Nanobody variants against a DUF3168 protein

The target is a DUF3168 domain-containing protein from Thermoactinomycetaceae: MINIKPIVYQALGNNQALISIVGDRIDYLKSSSNDLPRITFFEVNNVDGDYVDDQAQSGRVSVQVSIWCGDATHLTPIIQEVNNTMKEIGFYRTSSVDLYENDTQIYHKALRYSAKFNL

The starting nanobody, numbered sequentially rather than by an antibody scheme, is: QVQLQESGGGLVQAGGSLRLSCAASGSTFNLRGMGWYRQAPGKQRELVAHSYSSGLILYADSVKGRFTISRDNAKNTVYLQMNSLKPEDTAVYYCNALIRGSESDYVHYWGQGTQVTVSS

The predicted pose of the binder on its target:
């Protein structure tokens, strides 16, 4: 089983355009700060697939990258840079969902990505 | 259809050095990156270093300043120079190749792994 935390964390942190917007506010699982904009990410799923004779030939790891933003005009550039980075490290986007936190009035964009690993 | 051949593992004393190499052969047309992961017993396989065709190079925090990844693009070969080795570097080291597939999918391929053992 692969640990995706280091590869996603290091890749997002190496995107200069992204860090110019979010700074060091990229965290695994839980934000270290309430400051905006900020990014969290976590593993969603890890499943085997592509069976031959009951032996899995690949595994898929799914990751959610959540963008938290108070100003919707800043959201698109962050989404673009996250997409570019995740694609570069071999993750393709599987879904994109808009969520809004009524209590805090924070825009939350949930992006899901998948990567395939042969076994 | 890509095949990965690692070499260079072995037993070394703490403070020593090793150089790993991995050659990719077969269907390397859409090779987008090569790198190294490692797995210790009872642990997940984790990034050590990865070099992408874009020029991006990633290192795990635990190896920065001690390990250096490099590539010979003419040979589709990636190297990992491991200096100042510590017992906690003991693991099976896996070569990884990132290949862009026909469906816009990227697939990570693994080598068989090479054992690195660092004795105190």
């Amino acid at each position: 089983m692969i640990n995706i935390k280091p590869i996603v964390y290091q890749a997002l942190g190496n995107n200069q355009a992204l860090i110019s917007i979010v700074g060091d506010r990229i965290d695994y699982l839980k934000s270290s700060s309430n400051d905006l904009p900020r990014i969290t990410f976590f593993e969603v799923n890890n499943v085997d697939g592509d069976y031959v004779d009951d032996q899995a030939q690949s595994g898929r790891v799914s990751v959610q990258v959540s963008i938290w933003c108070g100003d919707a005009t800043h959201l698109t550039p962050i989404i673009q840079e996250v997409n570019n980075t995740m694609k570069e490290i071999g993750f393709y986007r599987t879904s994109s969902v808009d969520l809004y936190e009524n209590d805090t009035q924070i825009y939350h964009k949930a992006l899901r990505y998948s990567a395939k690993f042969n076994l | 259809q890509v095949q990965l051949q690692e070499s260079g593992g072995g037993l070394v004393q703490a403070g020593g050095s090793l150089r790993l190499s991995c050659a990719a052969s077969g269907s390397t047309f859409n090779l987008r990156g090569m790198g190294w992961y490692r797995q210790a017993p009872g642990k997940q396989r984790e990034l050590v270093a990865h070099s992408y065709s874009s020029g991006l190079i990633l290192y795990a925090d635990s190896v920065k300043g001690r390990f250096t990844i490099s590539r010979d693009n003419a040979k589709n070969t990636v190297y990992l120079q491991m200096n100042s080795l510590k017992p906690e570097d003991t693991a099976v080291y896996y070569c990884n190749a990132l290949i862009r597939g026909s469906e816009s999918d990227y697939v990570h391929y693994w080598g068989q792994g090479t054992q690195v053992t660092v004795s105190s």

All structures and outcomes here are computed predictions, untested by experiment.

1. Does E103D+V107F compromise binding relative to the parent, our best design so far? Prediction: No, it about matches it. In CDR3, Val107 touches only target Lys116, whereas the larger Phe107 also reaches target Ser58, Phe117 and Asn118, with no evident benefit. Neither acid at binder position 103 makes a steady contact. The starting design remains the parent.

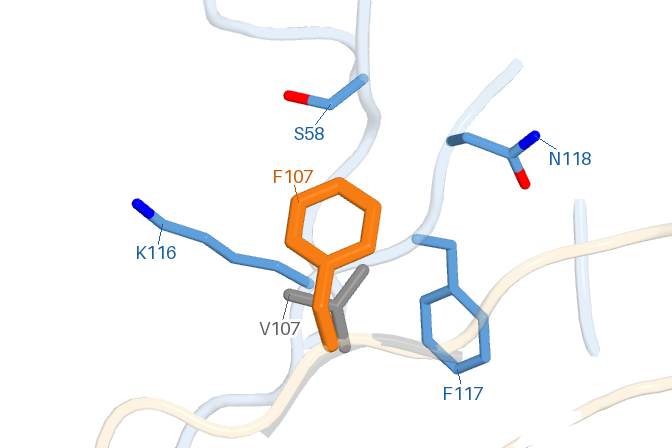
V107F beside target Ser58, Lys116, Phe117 and Asn118, with the old side chain gray, the new one orange and target residues blue. Dashes in these pictures mark polar contacts in a single prediction; the text goes by what most predictions agree on, which may be fewer bonds.

2. Is a colleague right that V107F alone binds more poorly than the parent? Prediction: No, binding is comparable. This time the ring rests only on target Lys116, just as valine does. Binder Tyr59 gains a backbone hydrogen bond to target Gln10, but the parent stays.

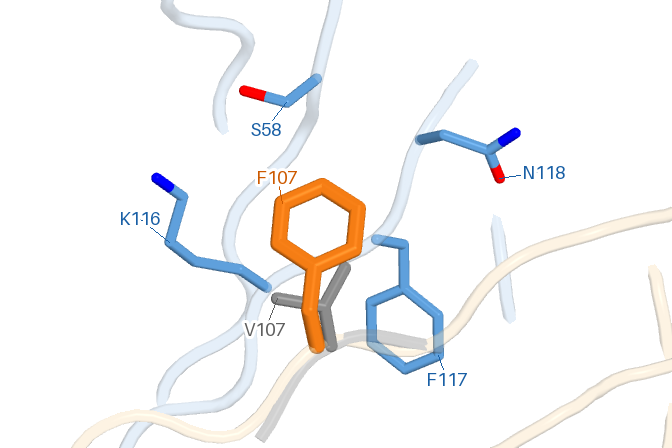
V107F with target Ser58, Lys116, Phe117 and Asn118.

3. Suppose we introduce L98K+Y109I: what happens to binding? Prediction: It falls sharply. In the parent's CDR3, Leu98 lies against target Gly90 and Tyr109 against target Asn118. The variant has no reliable bound structure to inspect. Burying a lysine charge could be costly, but either swap may be responsible.

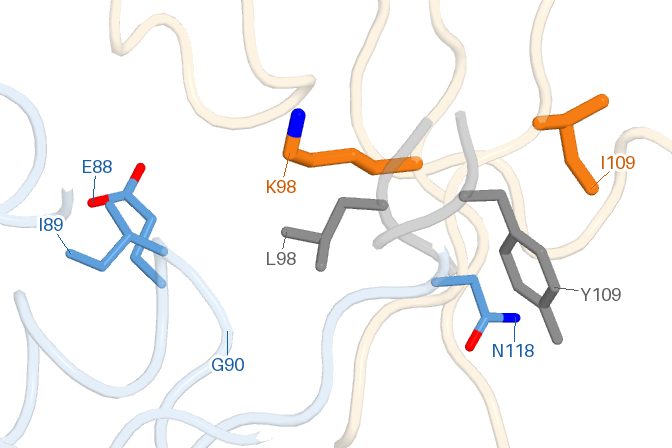
L98K+Y109I with target Glu88, Ile89, Gly90 and Asn118.

4. Does Y52A+Y59W compromise binding? Prediction: Yes, it does. In CDR2, Tyr52 covers target Ile89, while Ala52 only grazes target Glu88. Trp59, like the tyrosine before it, hardly meets target Gln10, and binder Lys64 loses its hydrogen bond to that residue. Removing the ring at 52 plausibly costs hydrophobic packing, though the swaps are not separated.

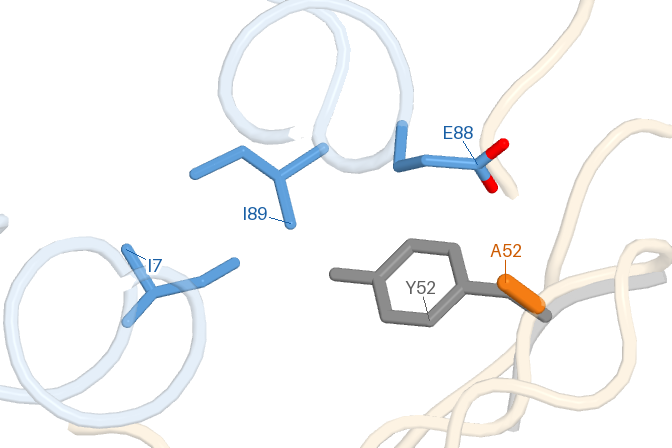
Y52A with target Ile7, Glu88 and Ile89.

5. Is it true that the D105N variant binds more poorly? Prediction: No, it binds about as well. Asp105 in CDR3 forms a salt bridge with target Arg60 and leans on target Tyr92, while neutral Asn105 only brushes them. That charge pair appears dispensable, perhaps because water competes for it. The parent is unchanged.

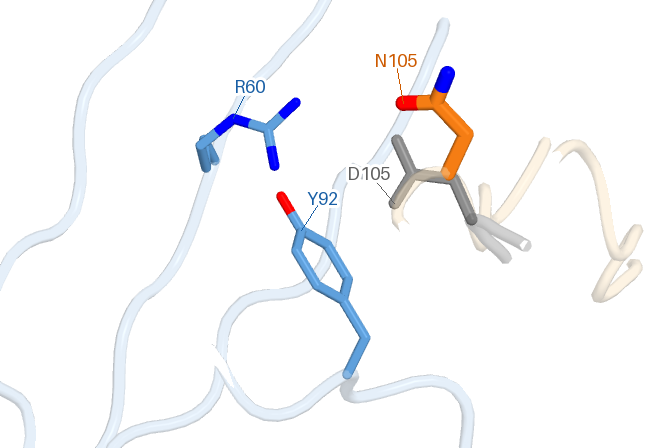
D105N with target Arg60 and Tyr92.

6. What happens if we make Y59I+Y106P? Prediction: Binding increases. Where Tyr59 scarcely touches target Gln10, Ile59 hydrogen-bonds to it through the backbone. Pro106 keeps tyrosine's contact with target Gly90 and trades target Lys87 for Tyr92. Binder Glu46 gains a hydrogen bond to target Asn3, while binder Asp61 and Lys64 lose theirs to Gln10. Proline may steady CDR3, but the credit belongs to the pair, and this variant becomes the parent.

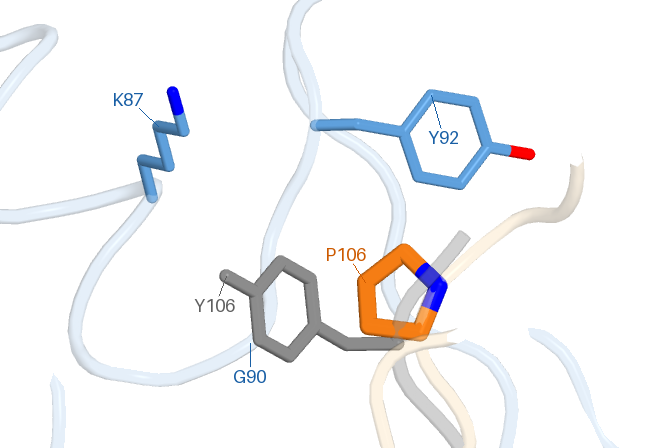
Y106P with target Lys87, Gly90 and Tyr92.

7. Does L98M+Y109P weaken binding relative to this new parent? Prediction: Yes, it weakens it. Met98 adds target Ile89 to leucine's contact with Gly90, but Pro109 nearly loses target Asn118. The binder's framework also gives up contacts with target Ile2 and Asn3. Proline may distort the backbone beside binder His108, which pairs with a target strand, although methionine could contribute too.

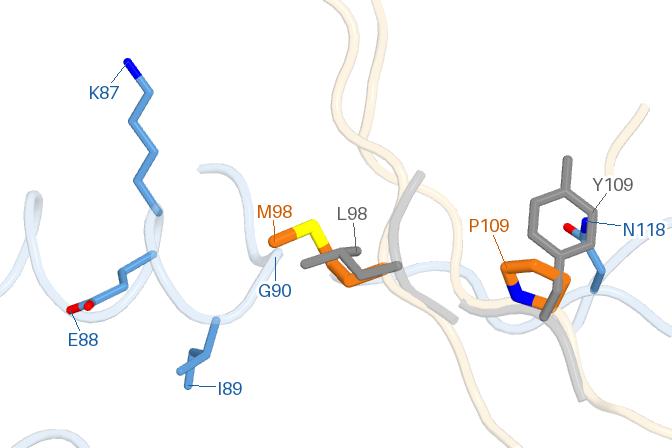
L98M+Y109P with target Lys87, Glu88, Ile89, Gly90 and Asn118.

8. A colleague expects S54L+P106K to bind more poorly; do you agree? Prediction: Yes, and by a wide margin. The parent's Ser54 hydrogen-bonds to target Glu88, and its Pro106 sits on target Gly90 and Tyr92. No trustworthy complex emerges for the variant. Leucine cannot make that hydrogen bond, and lysine brings positive charge near target Lys87, so either could hurt.

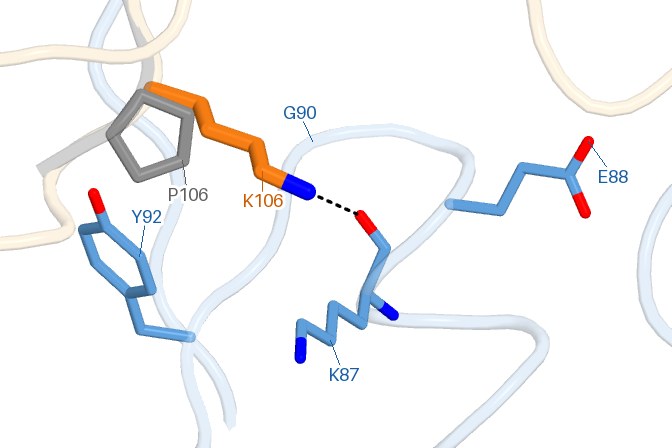
P106K with target Lys87, Glu88, Gly90 and Tyr92.

9. Now take L56N+D105N: where does binding go? Prediction: It goes up. Leu56 in CDR2 merely rests against target Asn14 and Glu88, whereas Asn56 hydrogen-bonds to both, and the backbone of binder Ile57 now bonds to Asn14 too. Binder position 105 touches target Tyr92 before and after. Since D105N made little difference in an earlier parent, an amide suited to these polar neighbors is the likelier cause. Both swaps are carried forward.

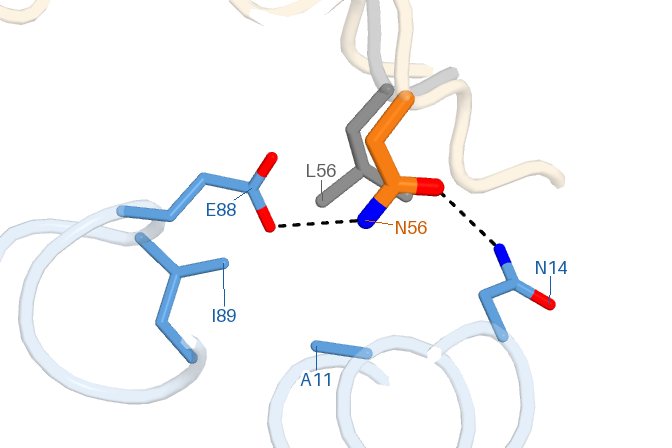
L56N with target Ala11, Asn14, Glu88 and Ile89.

10. Does N56T+I59V compromise binding? Prediction: Yes, it falls below the parent. Thr56 keeps the hydrogen bond to target Glu88 but loses the one to target Asn14, while Val59 preserves the backbone bond to target Gln10. Threonine may be too short to bridge both partners, though a cost from valine cannot be excluded.

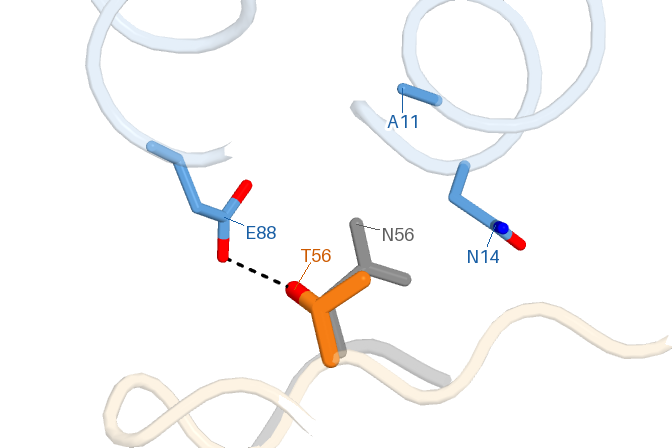
N56T with target Ala11, Asn14 and Glu88.

11. Would a colleague be right to call Y52D a poorer binder? Prediction: Yes, it binds less well. Tyr52 lies across target Glu88 and Ile89. Aspartate gives up that packing and puts a negative charge beside Glu88, and binder Ser54 loses its hydrogen bond there. The cost belongs to this one swap, probably through both repulsion and lost packing.

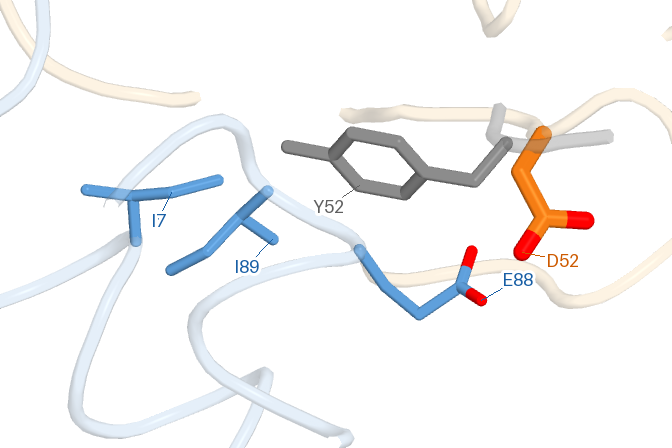
Y52D with target Ile7, Glu88 and Ile89.

12. If we introduce S54N+N105V, what follows? Prediction: Binding decreases. Asn54 hydrogen-bonds to target Glu88 as serine does, and Val105 still touches target Tyr92. Binder Leu98 slips off target Ile89, but the contacts at the swapped positions do not explain the decline.

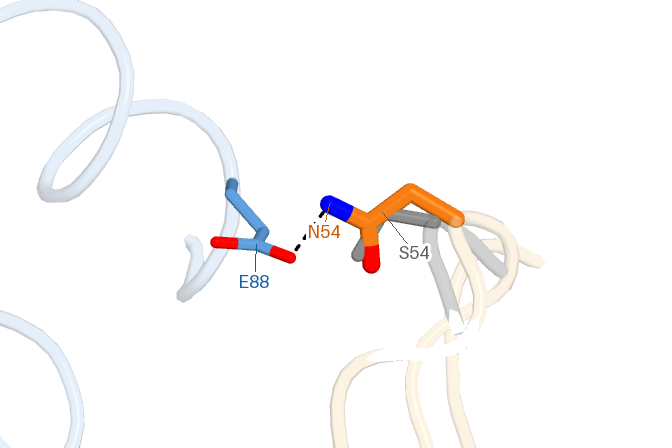
S54N with target Glu88.

13. Is binding compromised by L98F+N105F? Prediction: Yes, severely. Phe98 meets target Ile89 and Gly90, and Phe105 meets target Tyr92, just as their predecessors do. Nearby, binder Val107 loses target Lys116, and binder His108 shifts a hydrogen bond from the backbone of Ile89 to that of Gly90. Extra bulk may displace CDR3, but these changes hardly account for so large a drop.

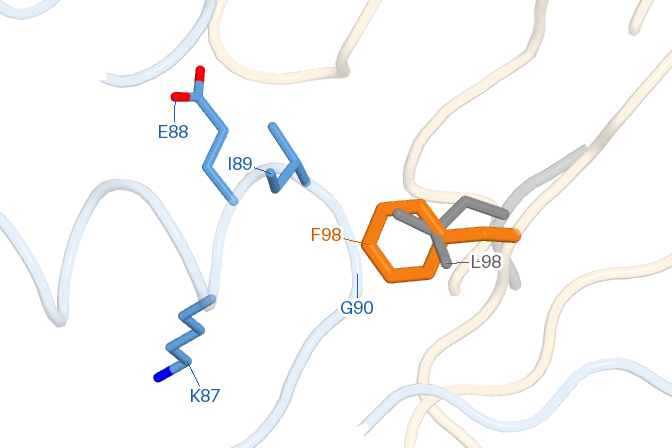
L98F with target Lys87, Glu88, Ile89 and Gly90.

14. Is it true that N56R+P106Q binds more poorly than the parent? Prediction: Yes, it is. Arg56 forms a salt bridge with target Glu88 and bonds to the backbone of target Asn14. Gln106 stays on target Gly90 and adds a bond to the backbone of target Lys87. However, binder Ile57 loses its bond to Asn14, and binder Leu58 leaves target Ile7. The new polar contacts may not repay a disturbed CDR2 or a more flexible CDR3.

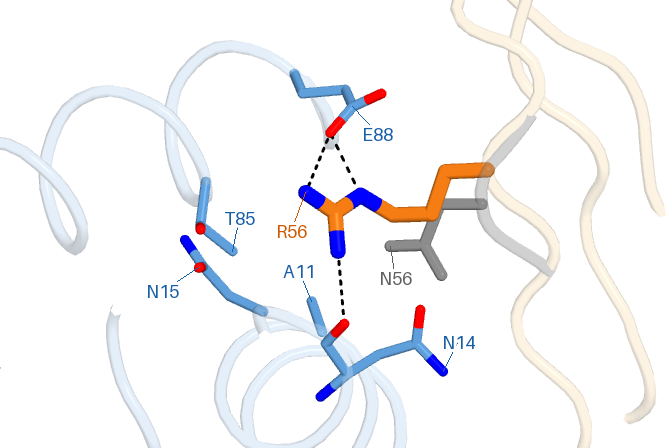
N56R with target Ala11, Asn14, Asn15, Thr85 and Glu88.

15. What happens to binding with N56L+I59Y? Prediction: It drops. Both swaps restore starting residues. Leu56 touches target Asn14 and Glu88 without asparagine's hydrogen bonds, and binder Ile57 loses its bond to Asn14. Tyr59 retains the backbone bond to target Gln10, so that bond does not require isoleucine. The contacts point toward position 56, without isolating it.

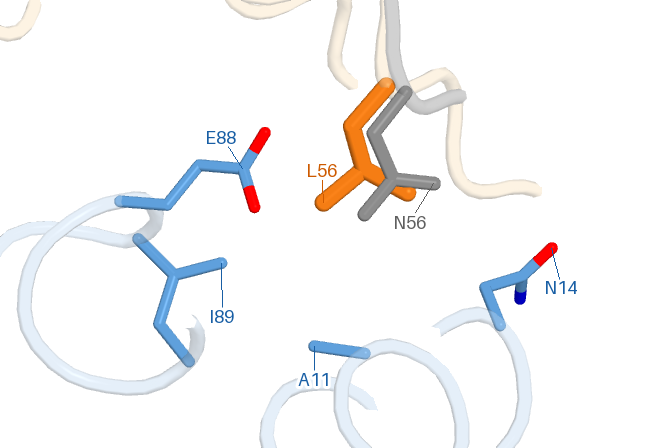
N56L with target Ala11, Asn14, Glu88 and Ile89.

16. Does Y52F+L58W compromise binding? Prediction: Yes, drastically. In the parent, Tyr52 covers target Glu88 and Ile89, and Leu58 fits against Ile7, Gln10 and Ala11 on a target helix. The variant cannot be placed with confidence. Tryptophan may be too large for that spot, though the missing hydroxyl at 52 could also matter.

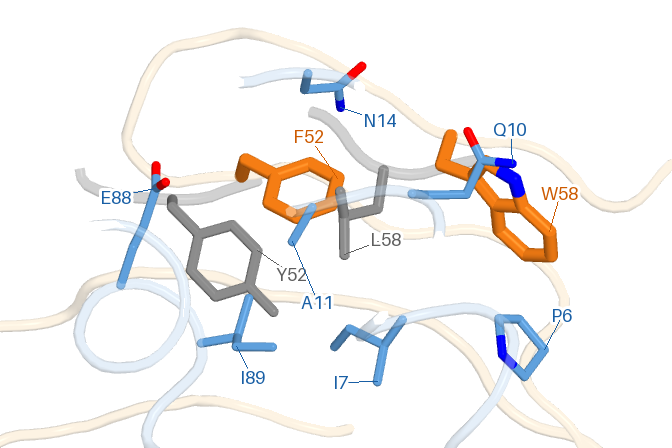
Y52F+L58W with target Pro6, Ile7, Gln10, Ala11, Asn14, Glu88 and Ile89.

17. Is E103D alone a poorer binder, as a colleague suspects? Prediction: No, binding is comparable. Neither glutamate nor aspartate at this CDR3 position holds a steady contact with the target, so shortening the side chain presumably changes little. The parent stays.

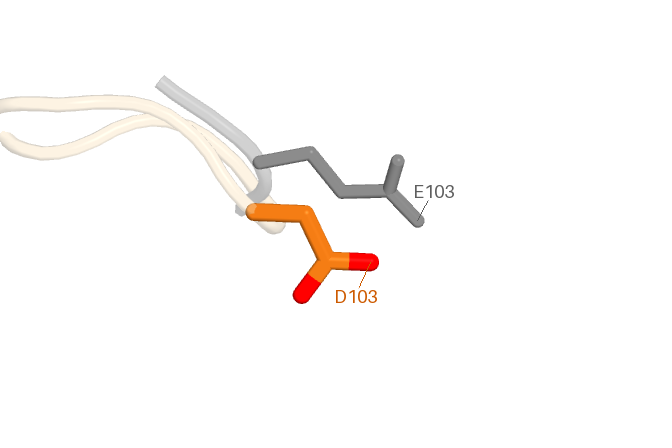
E103D, with no target residue close enough to be drawn.

18. Suppose we introduce V107F into the present parent: what happens? Prediction: Binding increases. Val107 touches target Lys116 and Asn118, and Phe107 extends across target Ser58 and Phe117 as well. Binder Pro106 gains contact with target Tyr92, while binder Tyr109 leaves Asn118. This swap made little difference in the starting design, even with the same ring contacts in variant 1, so its benefit seems to depend on the intervening swaps, perhaps through how they position CDR3. It is kept.

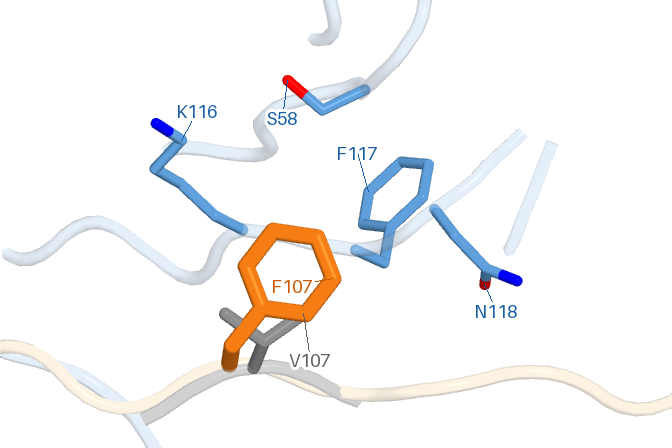
V107F with target Ser58, Lys116, Phe117 and Asn118.

The best design overall carries L56N+Y59I+D105N+Y106P+V107F, has a confidently modelled interface and is predicted to bind far better than the start: QVQLQESGGGLVQAGGSLRLSCAASGSTFNLRGMGWYRQAPGKQRELVAHSYSSGNILIADSVKGRFTISRDNAKNTVYLQMNSLKPEDTAVYYCNALIRGSESNPFHYWGQGTQVTVSS

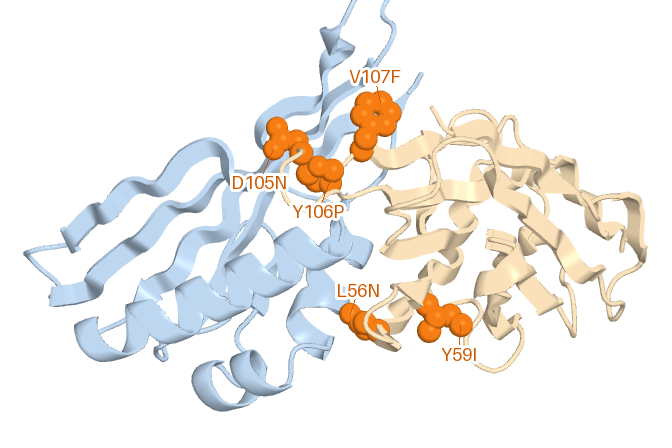
The whole final complex, with the target pale blue, the binder pale orange and side chains that differ from the start as orange spheres.

What does this target want from a binder? Along its helices, the predictions favor a CDR2 with tyrosine at 52 over target Ile89, a small hydrogen-bond donor at 54 for target Glu88, and asparagine at 56 bridging target Asn14 and Glu88. Leucine at 58 supplies compact hydrophobic packing, and Ile59 meets target Gln10 through its backbone.

In CDR3, they favor leucine at 98 against target Ile89 and Gly90, proline at 106 by target Tyr92 and, with the other swaps present, an aromatic ring at 107 on the target's strands. Binder His108 pairs its backbone with target Lys116 and Asn118, while framework residues Tyr37, Arg45, Glu46 and Trp110 hold the target's N-terminus. Binder position 103 accepts either acid, and 105 needs no charge.

The clearest thing to avoid is an acid at binder position 52, beside target Glu88. Larger residues at 54 or 58, and replacements for Leu98, Pro106 or Tyr109, are also disfavored in the predictions, though only as members of paired swaps.